User: The target is a NUDIX hydrolase from Actinomycetes.

Target sequence: MTNLRGNPCDNTSVGVLITDPAGRLLLLRRATAPVGMAPVAGHVDDHGTPADAARREVTEEVGLTVRTLDPVADGWRPNACRRRPGPRGTGHHWFVYRAAVTGAVRADPEAAHEVGWYTPDEVRDLADRTVAHARGHVGAERFAEAPGIEPVWLRFLHDLALVDTATADLAAVDALAAGRPPRPRA

Starting nanobody sequence: QVQLQESGGGLVQAGGSLRLSCAASGSISSFNVMGWYRQAPGKQRELVAAISYIGFTTYANSVKGRFTISRDNAANTVYLQMNSLKPEDTAVYYCNVRDISEDFSGTDYWGQGTQVTVSS

Predicted starting complex, target first:
């Protein structure tokens, strides 16, 4: 009975993968639940098409200008949202894009958003933190202090072959993404 | 259909180097992952290295620092530079292309494999 108070979720989100010439991935520390490091992401709401929302989110969250926006994939994930469940229940239809961008990263220093460029090895380390949390080895307070990848994004990065996470670990991550508490495994 | 043409295998002494290449032809989506797997006799096929269309790389721990994967997107060609080779690297190396579809599923295409033999 997780009756979320406030406006309902629109069940639609965008995510934007941005890399630099060195092959690093742009990630933000989310200021709101769910806790974790994620690419630029947000609800579509009434901001036009998913592509329009993606361009807006890039500008608003990291101050960059999209030069090109290429669709990567889209699909449903049963991930939790801080908003009340929408008409489609818990989850979002995600539209994931790759963007070429210009400008310098400018995050709001007052927001909890930390924005940085992460190497593949650093992304692996963040993924390991998420798995440890999903498995119950790292509690919620410690995870919030030093987060890993936001759980639904760990699933996406795995499906896009940007990290390699064991199948059993992914099941725990999926449960966490859906809002289920972490549980130790036997 | 996607066809893969591998080259660059062979016999080399321990400590030596080889460079594998694999060109993909045919119709693949704009978002794909190219990589190399290997299989030694009596063992299961294992990932060696992969590189996404956007340049994000993954390496098996056993090859980090010694192997470098790269790709040429215009030619849909992937390369594996193998340095400081060890006898344990002896295996058949398979090129792989994973063509990721719109629903996050993927189709795997495999090369026929090229033998790499590292003698002591």

Model: Every structure and binding outcome here is predicted, with nothing measured.

User: The first step makes I100L and S101G in the binder's CDR3, numbering sequentially along each chain. I100 rests on target L160, while S101 grazes target V72 and A73. Do they compromise predicted recognition?

Model: Yes, severely, and no reliable pose emerges. Leucine may fit L160 differently, or glycine may loosen the loop here. The starting design remains the parent sequence.

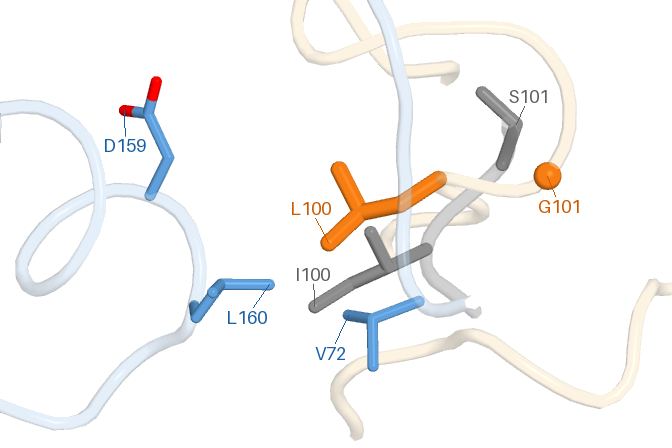
I100L and S101G near target V72, D159 and L160, with old side chains gray, new ones orange and target residues blue. Only one of the repeated predictions is pictured each time, with dashes for its possible hydrogen bonds; the text goes by what most predictions agree on, which may be fewer bonds.

User: Would E102Y with F104W mature predicted affinity? E102 makes a backbone hydrogen bond with target D74, despite their like charges. F104 nestles among target A73, D74, G75, V96, F156, D159 and L160.

Model: No, predicted affinity erodes, and the placement is uncertain. Two larger side chains may be awkward in this closely fitted loop.

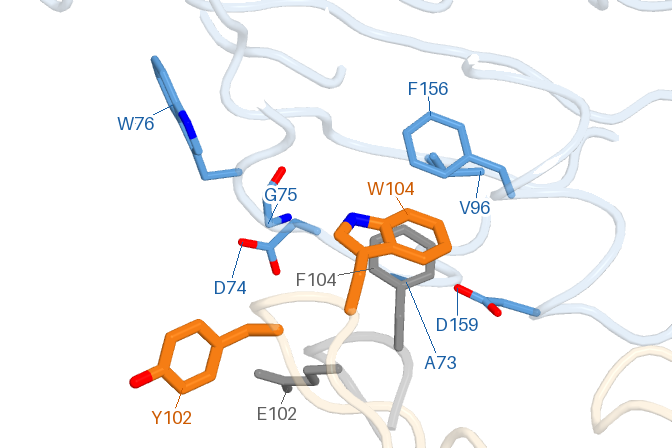
F104W and E102Y near target D74, V96 and F156.

User: Would you keep or drop F56Y with F104R? F56, in CDR2, lies against target P120, V123 and L162, and F104 fills that largely nonpolar pocket.

Model: Drop it; predicted binding suffers badly, with no dependable pose. A charge and a hydroxyl at hydrophobic contacts could both be costly.

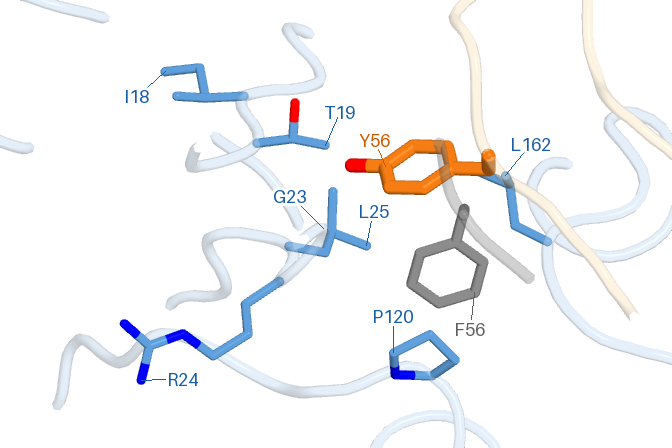
F56Y near target L25, P120 and L162.

User: Do S52D, F56I and T57L compromise predicted recognition? Flanking F56 and its hydrophobic patch, S52 brushes target L162 and T57 brushes target P120.

Model: Yes, heavily, and the complex is unresolved. Aspartate beside nonpolar L162 is a plausible culprit, though no change is isolated.

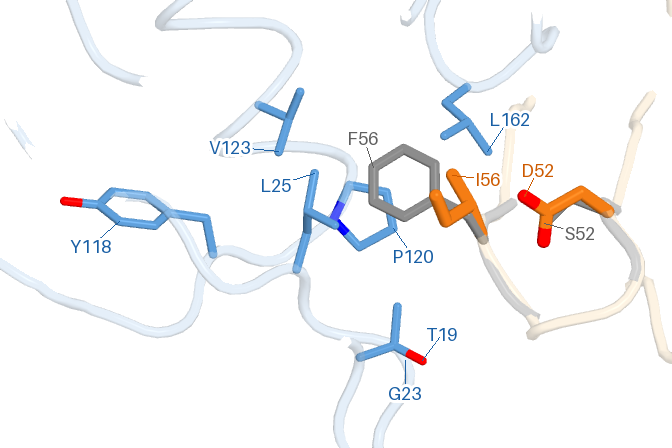
F56I and S52D, laid onto the parent's pose, near target P120, V123 and L162.

User: Would F31D, S52Y and F56L count as affinity-maturing in the prediction? F31, in CDR1, leans on target V72 and L160, while S52 and F56 both reach target L162.

Model: No, predicted affinity falls steeply, without a trustworthy pose. Aspartate probably suits the greasy V72 surface poorly, and tyrosine may crowd position 52.

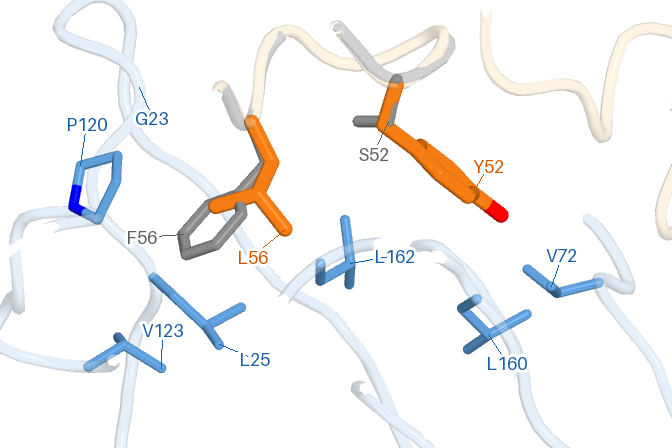
F56L and S52Y, laid onto the parent's pose, near target P120, L160 and L162.

User: Keep or drop F31L with T57Y? F31 covers target V72 and L160, and T57 only skims target P120.

Model: Drop it; predicted binding is much poorer, and no clear pose forms. Leucine preserves hydrophobic character, so its shape or the tyrosine's bulk may be responsible.

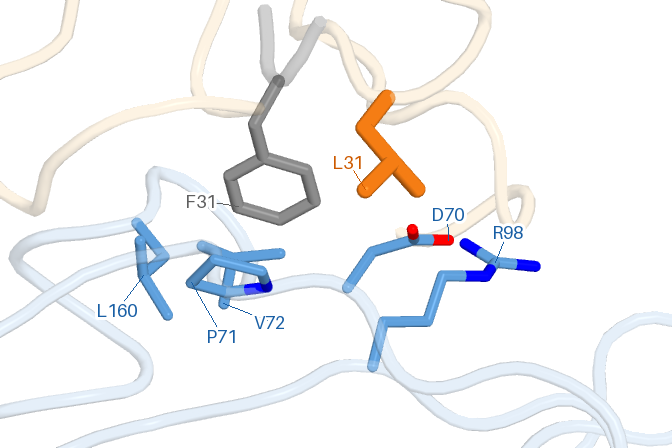
F31L near target P71, V72 and L160.

User: Do V33W and S52V compromise predicted recognition? V33, in CDR1, sits on target A161, and S52 is just within reach of target L162.

Model: Yes, greatly, with no settled placement. Tryptophan likely needs more room than A161 leaves, although valine may contribute.

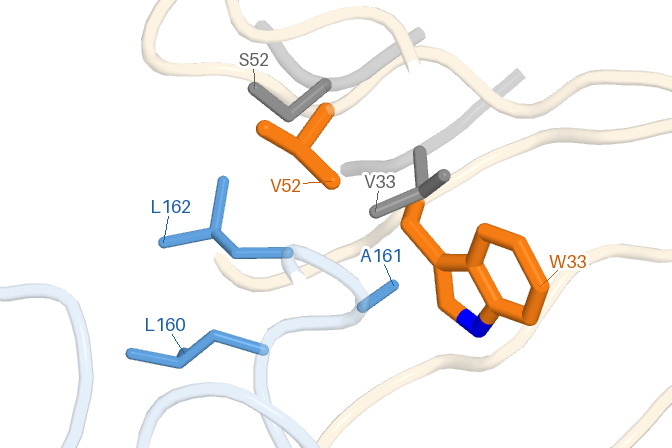
V33W and S52V near target L160, A161 and L162.

User: Would F31I, I100L and E102R mature predicted affinity? F31 touches target V72, both F31 and I100 touch target L160, and E102 bonds to the backbone of target D74.

Model: No, predicted affinity declines, and the pose is unreliable. Offering D74 an opposite charge is not enough in this combination. I100L appears in a second losing variant, which casts suspicion without isolating it.

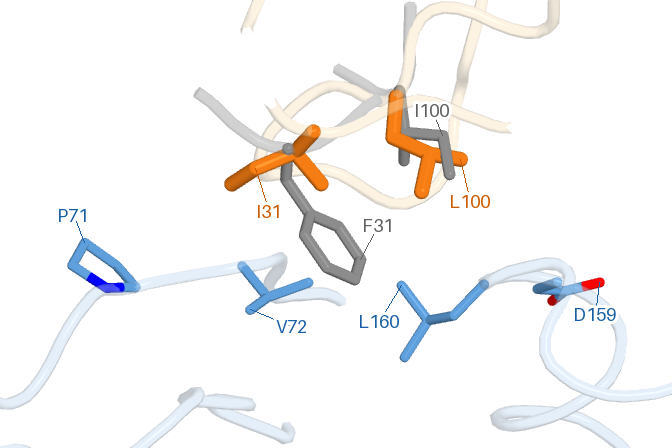
F31I and I100L near target V72 and L160.

User: Keep or drop S52I with I100R? S52 lightly meets target L162, and I100 presses on target L160.

Model: Drop it; predicted binding suffers, with no convincing pose. Arginine puts a charge where a hydrophobic contact was, and isoleucine may be too big for position 52.

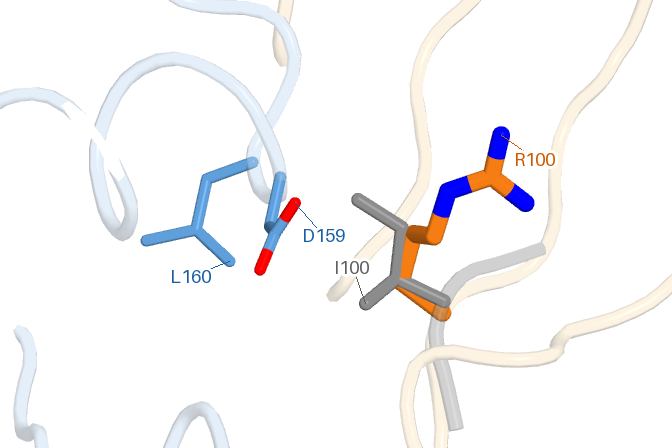
I100R, laid onto the parent's pose, near target D159 and L160.

User: Do Y53F, T58N and E102G compromise predicted recognition? Y53 and T58, in CDR2, have no lasting target contacts, and E102 holds target D74 through its backbone.

Model: No, predicted recognition improves greatly, and this becomes the parent sequence. F53 settles on target V72, while N58 and the backbone of T57 hydrogen-bond to target R124. G102 keeps the D74 bond, though F31 leaves target L160. The added contacts and the removal of charge repulsion could all help.

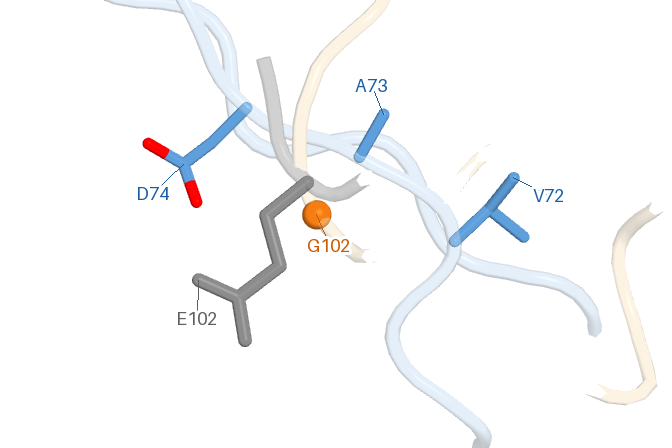
E102G near target V72, A73 and D74.

User: Would G102S with F104W mature predicted affinity? G102 supplies the backbone bond to target D74, and F104 occupies the pocket by target V96 and F156.

Model: No, predicted affinity erodes, so the parent sequence stays. S102 loses that bond and only grazes target V72, A73 and D74. W104 keeps most pocket contacts and hydrogen-bonds to the D74 backbone, but loses target G75. The larger ring may shift the loop.

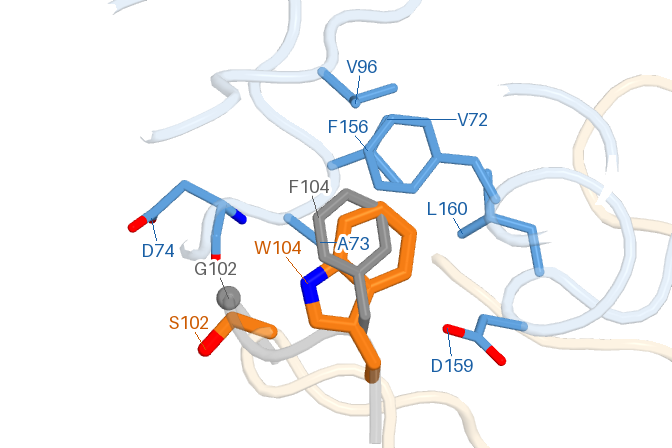
F104W and G102S near target D74, V96 and F156.

User: Keep or drop V33G, S52P and N58S? V33 meets target A161, S52 skims target A161 and L162, and N58 hydrogen-bonds to target R124.

Model: Drop it; predicted binding falls sharply, leaving no credible pose. Glycine and proline may disturb the backbone, and serine may fall short of R124.

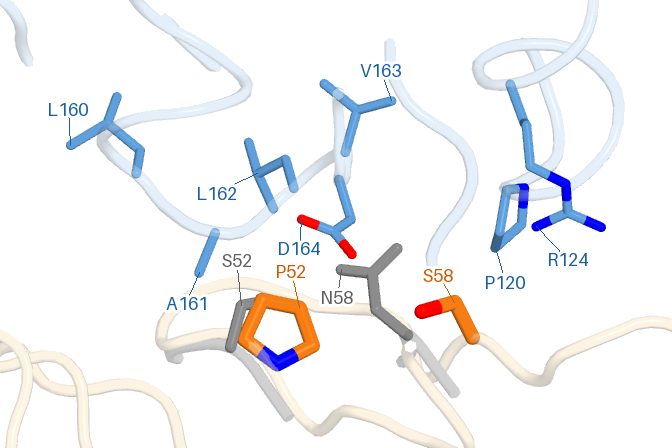
S52P and N58S near target R124, A161 and L162.

User: Do S52M and G102Y compromise predicted recognition? S52 hardly touches target A161 and L162, and G102 pairs with the backbone of target D74.

Model: Yes, predicted recognition is compromised. M52 contacts target L160 and L162, Y102 retains the D74 bond and adds target V72, and F53 reaches target R98. T57 loses its bond to target R124, perhaps because the extra bulk displaces CDR2, but the contacts do not clearly explain the decline.

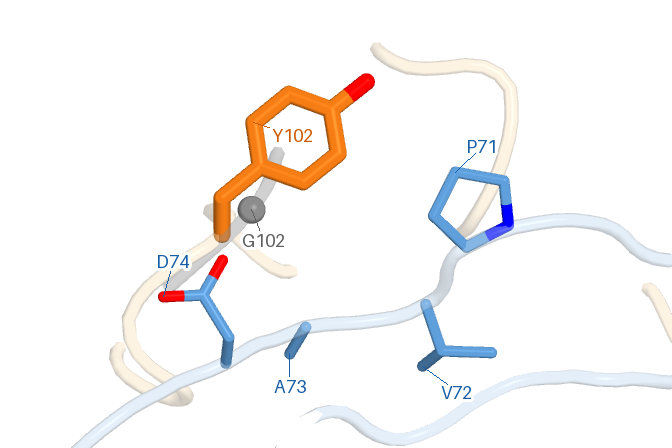
G102Y near target V72, A73 and D74.

User: Would F31I with I54L mature predicted affinity? F31 now lies on target P71 and V72, and I54, in CDR2, on target T19, R98 and L162.

Model: Yes, predicted affinity matures, giving a new parent sequence. I31 keeps only V72. L54 contacts target L17, T19 and L162, F53 gains target R98, and the G102 backbone bond moves from target D74 to V72. Leucine may fit the hydrophobic patch better, though the credit cannot be divided. F31I is evidently tolerated here, despite its earlier losing combination.

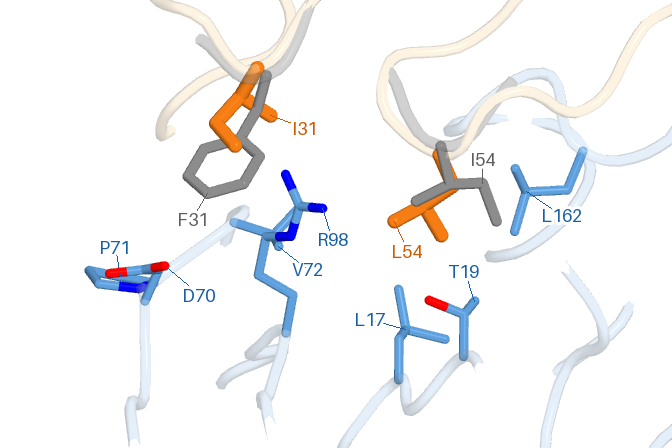
I54L and F31I near target L17, T19, V72 and L162.

User: Keep or drop V33A with F56I? V33 rests against target A161, and F56 against target P120, V123 and L162.

Model: Keep it as the parent sequence; predicted binding improves. A33 just brushes A161, and I56 holds only P120. Framework K64 gains a salt bridge to target D121, while nearing like-charged target R124, and G102 regains its bond to target D74. S52 loses its packing on target A161, and N58 its contacts with target A161 and D164. Smaller side chains may let the binder reseat. The earlier loss with F56I may therefore reflect its companion changes or a different parent.

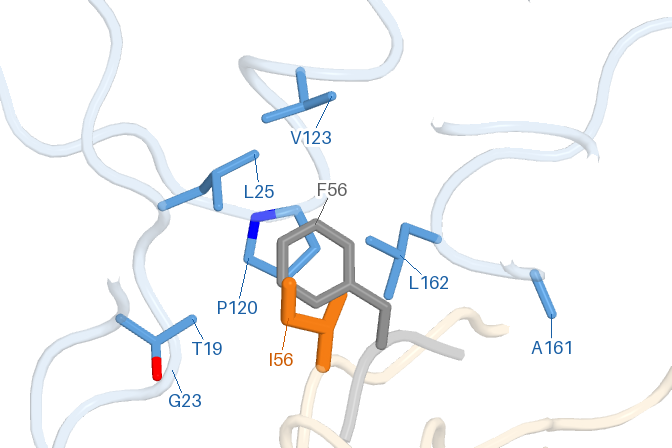
F56I near target P120, V123 and L162.

User: Do A33Y and L54Q compromise predicted recognition? A33 is at the edge of target A161, and L54 sits among target L17, T19, R98 and L162.

Model: Yes, drastically, with no reliable pose. Tyrosine probably crowds A161, as tryptophan may have, and glutamine brings a polar group into a mostly hydrophobic patch.

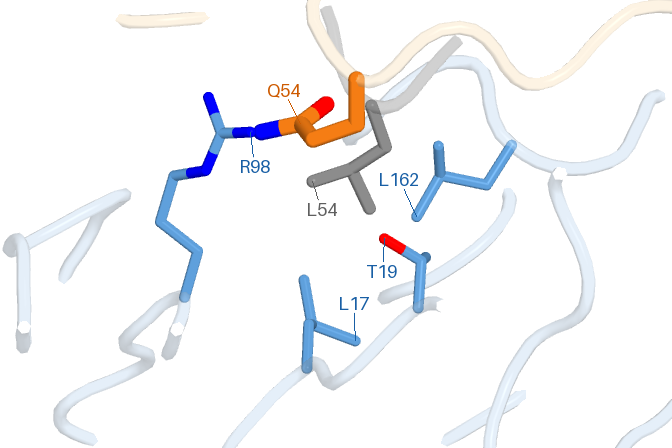
L54Q, laid onto the parent's pose, near target L17, T19, R98 and L162.

User: Which design is best overall, and what does this target want?

Model: The best carries F31I, V33A, Y53F, I54L, F56I, T58N and E102G. It is predicted to bind far better than the start, with a confidently modelled interface.

Final sequence: QVQLQESGGGLVQAGGSLRLSCAASGSISSINAMGWYRQAPGKQRELVAAISFLGITNYANSVKGRFTISRDNAANTVYLQMNSLKPEDTAVYYCNVRDISGDFSGTDYWGQGTQVTVSS

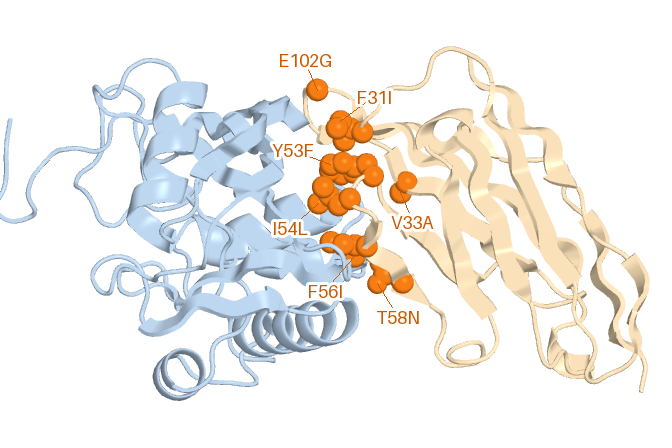
The whole final complex, with the target pale blue, the binder pale orange and side chains differing from the start as orange spheres.

The predictions favor well-fitted hydrophobic side chains on the binder: F104 in the pocket by target V96, F156 and L160, I100 on target L160, I31 and F53 on target V72, L54 by target L17 and L162, and I56 on target P120. Polar links complete the interface, with N58 bonding to target R124, K64 pairing with target D121, and G102 meeting the backbone of target D74 without a repelling charge.

They also favor a small residue at binder position 33 and serine at 52. Since every step combines changes, the warnings are inferences: avoid bulky rings at 33, larger residues at 52 and 104, charged or polar groups at 31, 54, 100 and 104, and an acid facing target D74.